# Side-chain replacements in a nanobody against a phytocyanin domain

The target was a phytocyanin domain-containing protein from the Heliantheae alliance.

Target sequence: MAPFNLKMVVSIAMVASMVFGSSAIQHTVGDASGWVIPDNPNLYADWTSNKIFTVGDSLVFNFPNGTHDVTKVSKDDYVHCHVSNRGSTVRSSPAIFNLNRPGSHFYICSVEGHCAFHQKLAIHVVGG

Starting nanobody, numbered sequentially rather than by an antibody scheme: EVQVVESGGGLVQPGGSLRLSCAASGFPFSTRLTGVGWYRQAPGNQHERVAIILGDGATEYPDSVKGRFTISRDNAKNTGYLQMNSLKSEDTAVYYCATVLRTSRGNTYLYWGQGTQVTVSS

The two are predicted to dock like this:
Amino acid sequence: MAPFNLKMVVSIAMVASMVFGSSAIQHTVGDASGWVIPDNPNLYADWTSNKIFTVGDSLVFNFPNGTHDVTKVSKDDYVHCHVSNRGSTVRSSPAIFNLNRPGSHFYICSVEGHCAFHQKLAIHVVGG
Amino acid sequence: EVQVVESGGGLVQPGGSLRLSCAASGFPFSTRLTGVGWYRQAPGNQHERVAIILGDGATEYPDSVKGRFTISRDNAKNTGYLQMNSLKSEDTAVYYCATVLRTSRGNTYLYWGQGTQVTVSS
Repeated sequence: MAPFNLKMVVSIAMVASMVFGSSAIQHTVGDASGWVIPDNPNLYADWTSNKIFTVGDSLVFNFPNGTHDVTKVSKDDYVHCHVSNRGSTVRSSPAIFNLNRPGSHFYICSVEGHCAFHQKLAIHVVGG
Repeated sequence: EVQVVESGGGLVQPGGSLRLSCAASGFPFSTRLTGVGWYRQAPGNQHERVAIILGDGATEYPDSVKGRFTISRDNAKNTGYLQMNSLKSEDTAVYYCATVLRTSRGNTYLYWGQGTQVTVSS
């Protein structure tokens, strides 16, 4: 009885949490690892793989001030680690970006070499 | 075509040393080597970074190798190096060089070598 009841309670709570998860969420990029040049080159791709990003959510990038930045970029700039548009660089931590539109969004660290060594994030945002 | 070739791997006893080399070639003179990284992968594990050296000379190492491994580069030869001292059995892995090339237009590309085996065993 206890194992069955415990499993049912856990299952109901997970379903209820998913239902209430329609509230705006602040996603801490990389969780405890933060915004770094990753030791595991797949860190940020893996981080996104079990998350749903919805219009109204936000991203929070944590890093020591003066070590990194966060620049929202086009897909081409993300692929080539280039900043062709200066308008969206945030140099102070925490860097917070509101997710206002559905679709693909791309972020890099523009400090030389950092994006090339996988300090970059690509997400897909679904409509709210 | 860009090529990245690692060398210097092999079998070594615990406490020994190896020096890995990473030579990049096959790109126009206007393209510059602006970064070198060394990564390793043991069977069943993900790749992990063991060293990077950036264009400004800044280096980064994880705690597991700090003080034992030293990354360097020779820009005239488009070559990076990894000096590995005080090797331990847990350093056994395939070591991959990653080179960052920057074009005159400012685009950046990362090219991987094919890997060199390092085995630390008595």

Nothing was measured in the laboratory: every structure and outcome below was a computed prediction.

## CDR3 and the surface around target Phe117

In step 1, Gly37Ser/Asn107Gly likely made the nanobody a far looser binder than its parent, the starting design. In the parent, Gly37 of CDR1 had grazed target Phe117, and Asn107 of CDR3 had rested against target His80. The variant could not be placed reliably on the target. Crowding near Phe117 and loss of the His80 contact were both plausible causes, but the paired replacements could not distinguish them. Neither was kept.

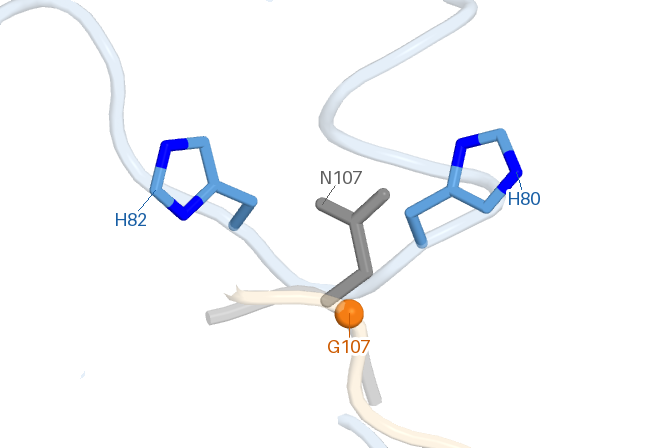
Asn107Gly near target His80 and His82, with the old side chain in gray, the new one in orange and target residues in blue. The close-ups each come from a single predicted structure, whose polar contacts are dashed; the text goes by what most predictions agree on, which may be fewer bonds.

Step 2, Arg105Gly/Gly106Asp, probably made no difference to binding. Binder position 105 only brushed target His82, whether as arginine or glycine. Gly106 had lightly touched target Cys81 and His82, and Asp106 formed a backbone hydrogen bond to His82. The added bond brought no evident benefit in this pair, and the parent was retained.

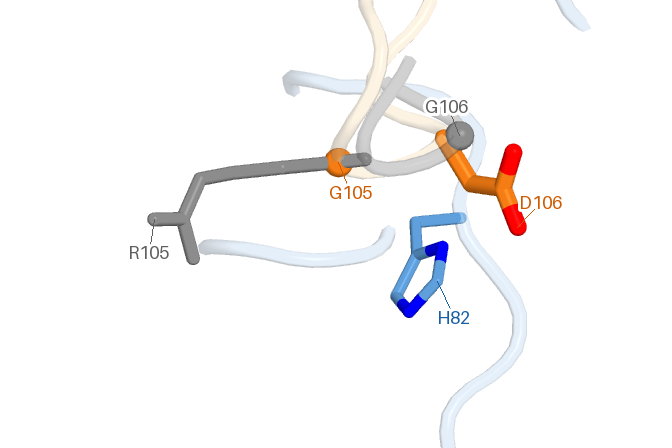
Arg105Gly/Gly106Asp beside target His82.

In step 3, the modeled complex suggested that Val100Gln left binding about where it was in the parent. Like valine, the glutamine in CDR3 lay against target Ala116 and Phe117, although binder Ile52 lost its contact with target Ile37. The methylene groups of glutamine may have supplied enough nonpolar surface to stand in for valine. Val100 stayed.

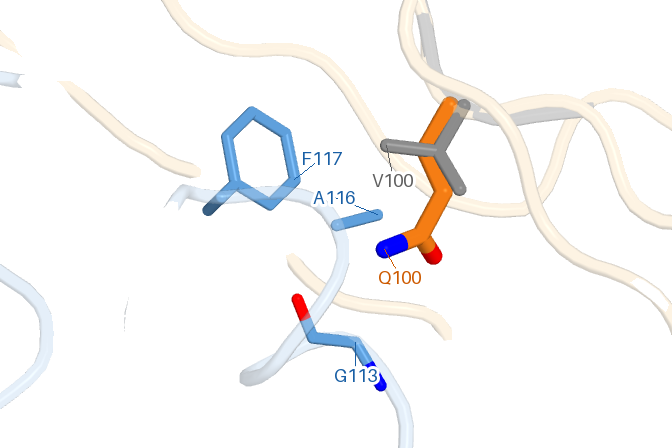
Val100Gln with target Gly113, Ala116 and Phe117.

In the Leu54Thr/Leu110Tyr variant of step 4, predicted recognition of the target was far poorer than in the parent. Both leucines, one in CDR2 and one in CDR3, had packed against target Phe117, with Leu54 also covering target Gly113. No dependable model of the new complex emerged. Threonine is shorter and more polar than leucine and tyrosine is bulkier, so either could have spoiled the fit around the ring. The pair was discarded.

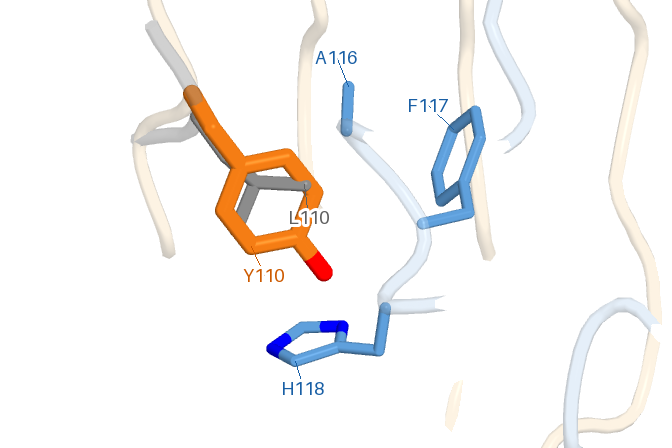
Leu110Tyr near target Ala116, Phe117 and His118, with the variant laid onto the parent's pose.

Step 5, Gly106Leu, did essentially nothing to predicted binding. The binder's glycine had skirted target Cys81 and His82, and the much larger leucine made only glancing contact with His82. A hydrophobic side chain generally helps when it becomes buried, and this one apparently found little to cover. The parent was unchanged.

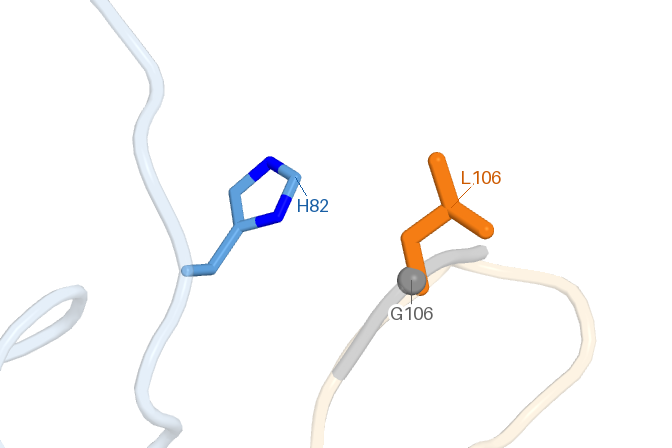
Gly106Leu beside target His82.

In step 6, Gly35Met likely made the nanobody a looser binder than the parent. Gly35 of CDR1 had scarcely reached target Phe117, whereas methionine packed against both Gly113 and Phe117. These added contacts did not explain the loss. The loop may have needed the small size or backbone freedom of glycine, which was retained.

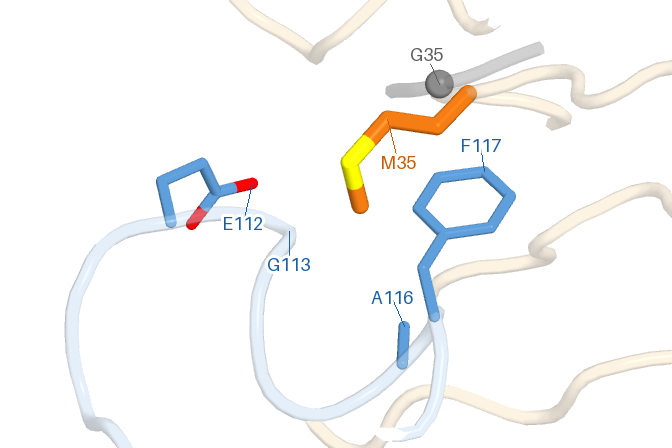
Gly35Met with target Glu112, Gly113, Ala116 and Phe117.

## CDR3 and target His80

Step 7, Tyr109Asp, was a probable improvement in binding. The binder's tyrosine had leaned on target His80, and the aspartate formed a hydrogen bond with it instead. A carboxylate is a good acceptor for an imidazole NH, so this histidine appeared to be better served by a polar partner than by an aromatic one. The variant became the new parent.

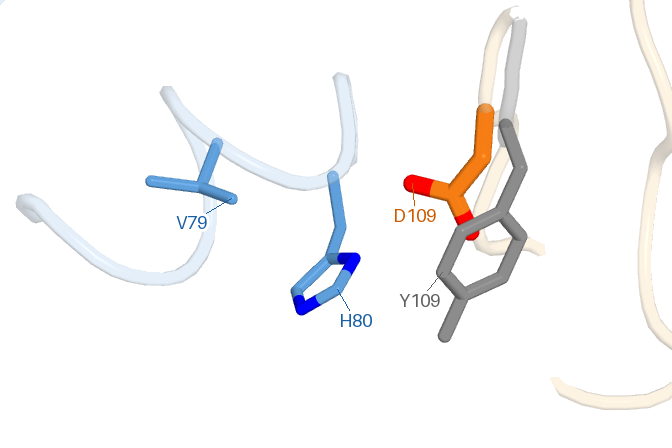
Tyr109Asp beside target Val79 and His80.

For step 8, modeling suggested that Thr103Asp did not appreciably alter binding relative to this new parent. Neither residue at this CDR3 position held a steady contact with the target, so the added charge presumably had no partner there. The replacement was not carried forward.

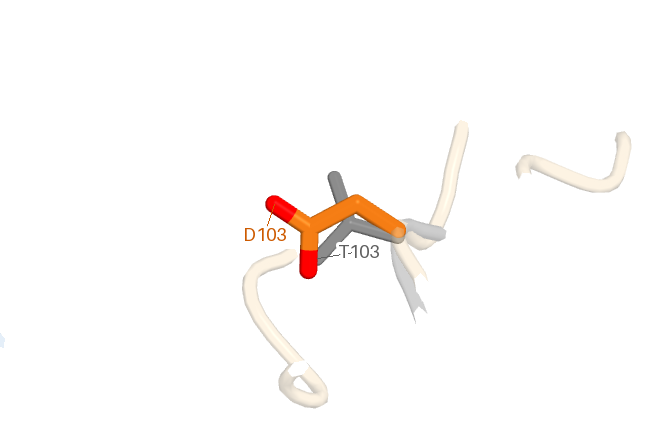
Thr103Asp, with no target residue close enough to be drawn.

## CDR1 and CDR2 against target Gly113 and Phe117

In the Gly37Phe/Gly106Ile variant of step 9, computed recognition of the target was far poorer than in the parent. Binder Phe37 packed against target Gly113, Ala116 and Phe117, where glycine had only grazed Phe117, but the nanobody now sat differently. Binder position 106 had left target Cys81 and His82 for a faint contact with target Val36. Because leucine had been tolerated at 106, the phenyl ring was the likelier cause, although it was not tested alone. Both replacements were dropped.

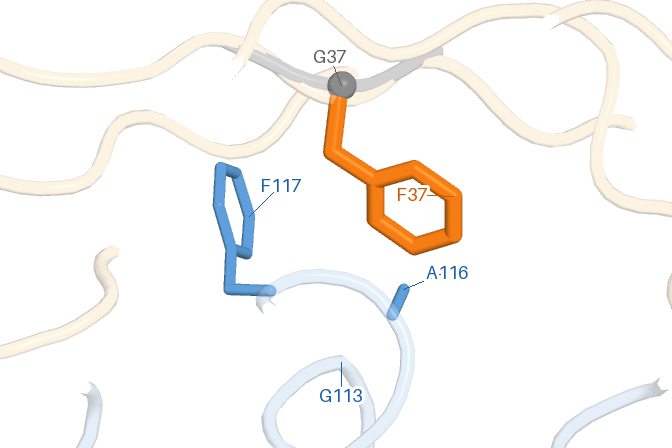
Gly37Phe with target Gly113, Ala116 and Phe117, with the parent laid onto the new pose.

The predicted effect of step 10, Leu54Tyr, was to reduce binding. The binder's leucine had covered target Gly113 and Phe117. Tyrosine lay against target Pro41, Phe117 and His118 and hydrogen-bonded to His118, but did so in a different binding pose. The larger ring may not have fitted the space that leucine filled, and the new contacts apparently did not compensate. Leu54 was retained.

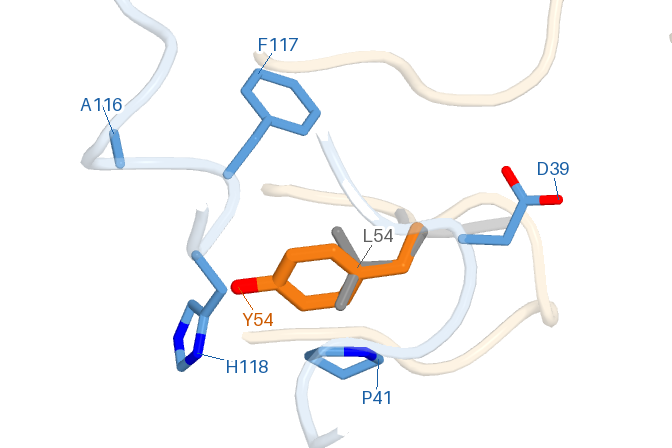
Leu54Tyr near target Pro41, Phe117 and His118, with the parent laid onto the new pose.

## CDR3 along target His80, Glu112 and Ala116

In step 11, Thr108Ser/Leu110Thr likely made the nanobody a tighter binder than the parent. Ser108 preserved the main-chain hydrogen bond with target His80 but lacked the bond that threonine had made to the backbone of target Cys81. At binder position 110, packing against target Phe117 gave way to a hydrogen bond to the backbone of target Ala116. A short hydroxyl side chain may have suited that stretch of main chain, but neither replacement could be credited separately. Both were carried forward in the new parent.

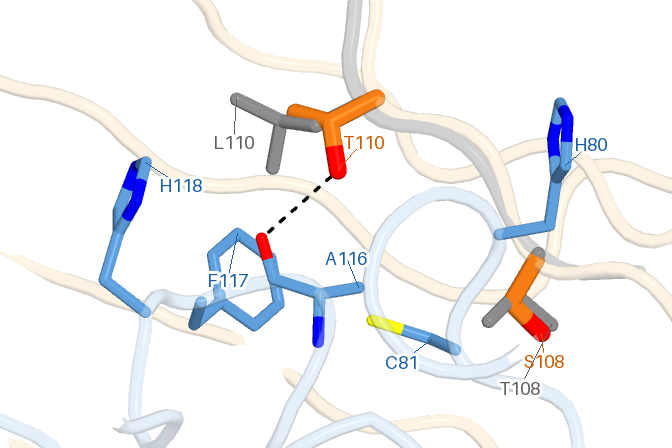
Thr108Ser/Leu110Thr with target His80, Cys81, Ala116, Phe117 and His118.

Step 12, Arg102Lys, was probably neutral for binding. Arginine and lysine each formed a salt bridge from CDR3 to target Glu112, suggesting that either positive group could serve. The parent kept Arg102.

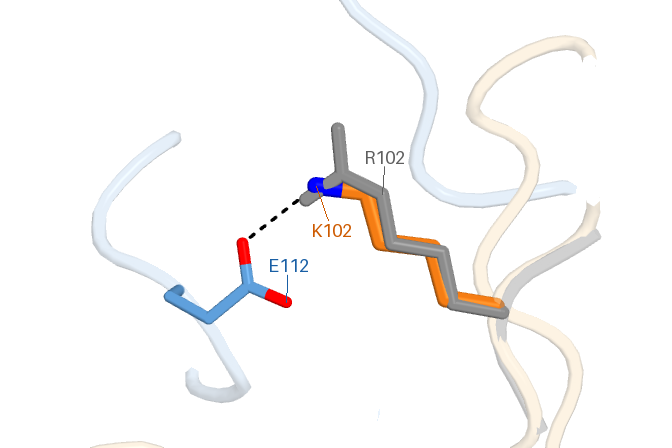
Arg102Lys beside target Glu112.

## The CDRs around target Phe117 and His80

In step 13, the prediction was that Gly37Arg/Ile52Met greatly loosened binding. In the parent, binder Gly37 had lain at the edge of target Phe117, while Ile52 of CDR2 had packed against target Ile37 and Phe117. The variant had no trustworthy pose. A long, charged arginine may have found no room near the ring, or flexible methionine may have fitted less well than branched isoleucine. The parent stood.

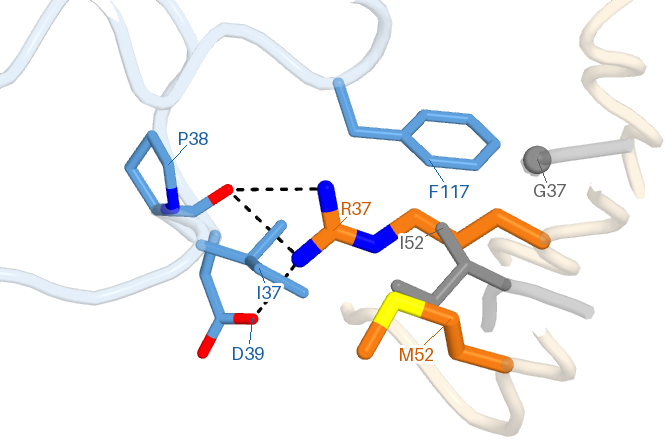
Gly37Arg/Ile52Met with target Ile37, Pro38, Asp39 and Phe117.

In the Val36Tyr/Ser108Trp variant of step 14, recognition was expected to be far poorer than in the parent. Val36 of CDR1 had made slight contact with target Phe117, and binder Ser108 had paired its backbone with that of target His80. The variant's placement was too uncertain for contacts to be read. Either aromatic side chain might have distorted its loop or obstructed the target, and neither was kept.

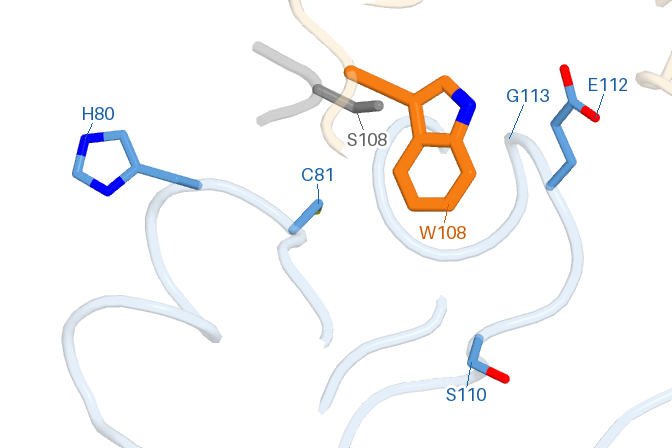
Ser108Trp with target His80, Cys81, Ser110, Glu112 and Gly113.

Step 15, Leu54Thr/Asp109Ser, sharply reduced predicted binding. Binder Thr54 still met target Phe117 but no longer covered Gly113. Binder Ser109 lost the aspartate's hydrogen bond to target His80 and made no lasting contact in its place. Each shorter side chain thus gave up an interaction, and either loss could have contributed. The pair was set aside.

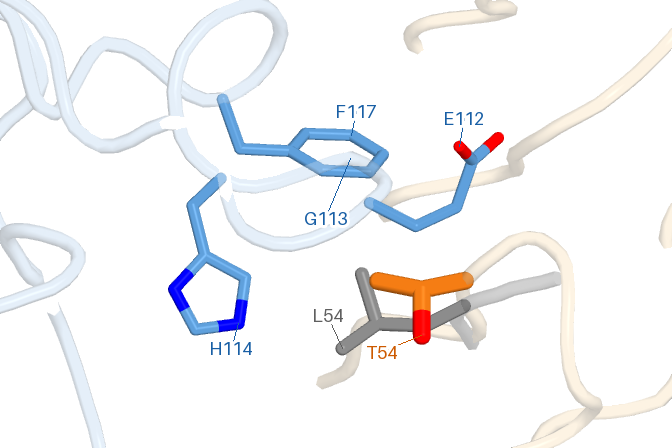
Leu54Thr with target Glu112, Gly113, His114 and Phe117.

In step 16, Thr103Asp, now made in the parent carrying Ser108 and Thr110, likely left the nanobody neither tighter nor looser. Position 103 again formed no stable contact with the target. Elsewhere, binder Asp109 gained packing against target His80, without evident benefit, and Thr103 remained.

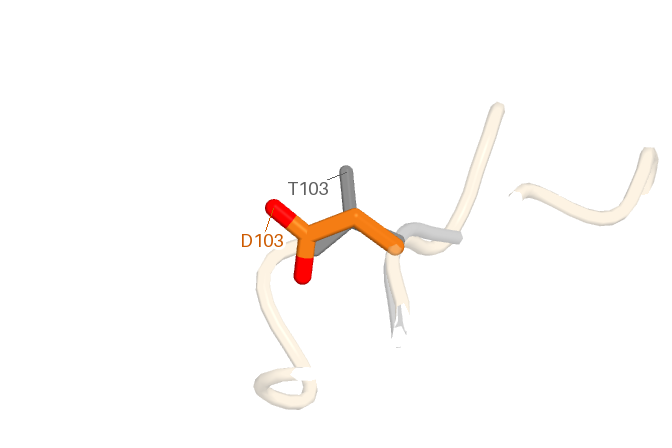
Thr103Asp in the later parent, with no target residue near enough to be drawn.

## The interface as a whole

The best design was the variant from step 11, which carried Thr108Ser/Tyr109Asp/Leu110Thr. It was predicted to bind far better than the starting nanobody, and its interface was modeled with confidence.

Final sequence: EVQVVESGGGLVQPGGSLRLSCAASGFPFSTRLTGVGWYRQAPGNQHERVAIILGDGATEYPDSVKGRFTISRDNAKNTGYLQMNSLKSEDTAVYYCATVLRTSRGNSDTYWGQGTQVTVSS

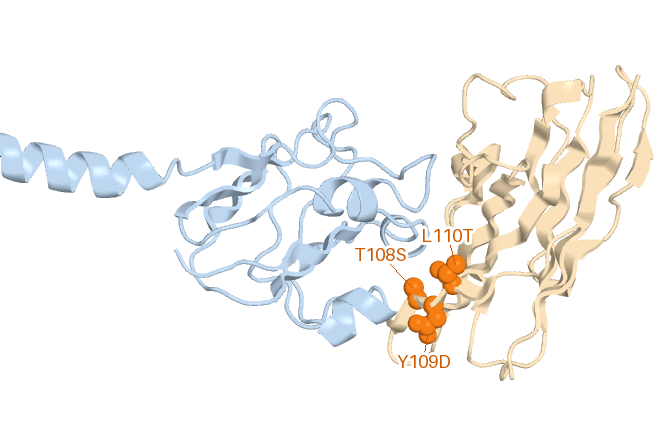
The whole final complex, with the target in pale blue, the binder in pale orange and the side chains that differ from the start as orange spheres.

The predictions favored a binder that surrounded target Phe117 with largely nonpolar side chains: framework Tyr39, Ile52 and Leu54 of CDR2, and Val100 of CDR3, where glutamine was also tolerated. The framework made further contacts that were never varied. Binder Tyr39 and His47 lay against target Pro41, Gln46 hydrogen-bonded to target Asn40, and Arg49 formed a salt bridge with target Asp39 and a hydrogen bond to the backbone of target Ile37.

Along CDR3, the predictions favored compact polar residues. Asn107, the backbone of Ser108 and the side chain of Asp109 engaged target His80, while Thr110 bonded to the backbone of target Ala116. Arginine or lysine at 102 paired with target Glu112. Positions 103, 105 and 106 tolerated change but offered no gain.

The models disfavored methionine at binder position 35 and tyrosine at 54. Every variant that replaced binder Gly37, shortened Leu54 to threonine, or put a large aromatic residue at 36, 108 or 110 also fared far worse, although these changes were made only in pairs. Overall, the predictions favored keeping Gly35 and Gly37, avoiding extra bulk around target Phe117, and offering hydrogen-bond partners to target His80 and Ala116.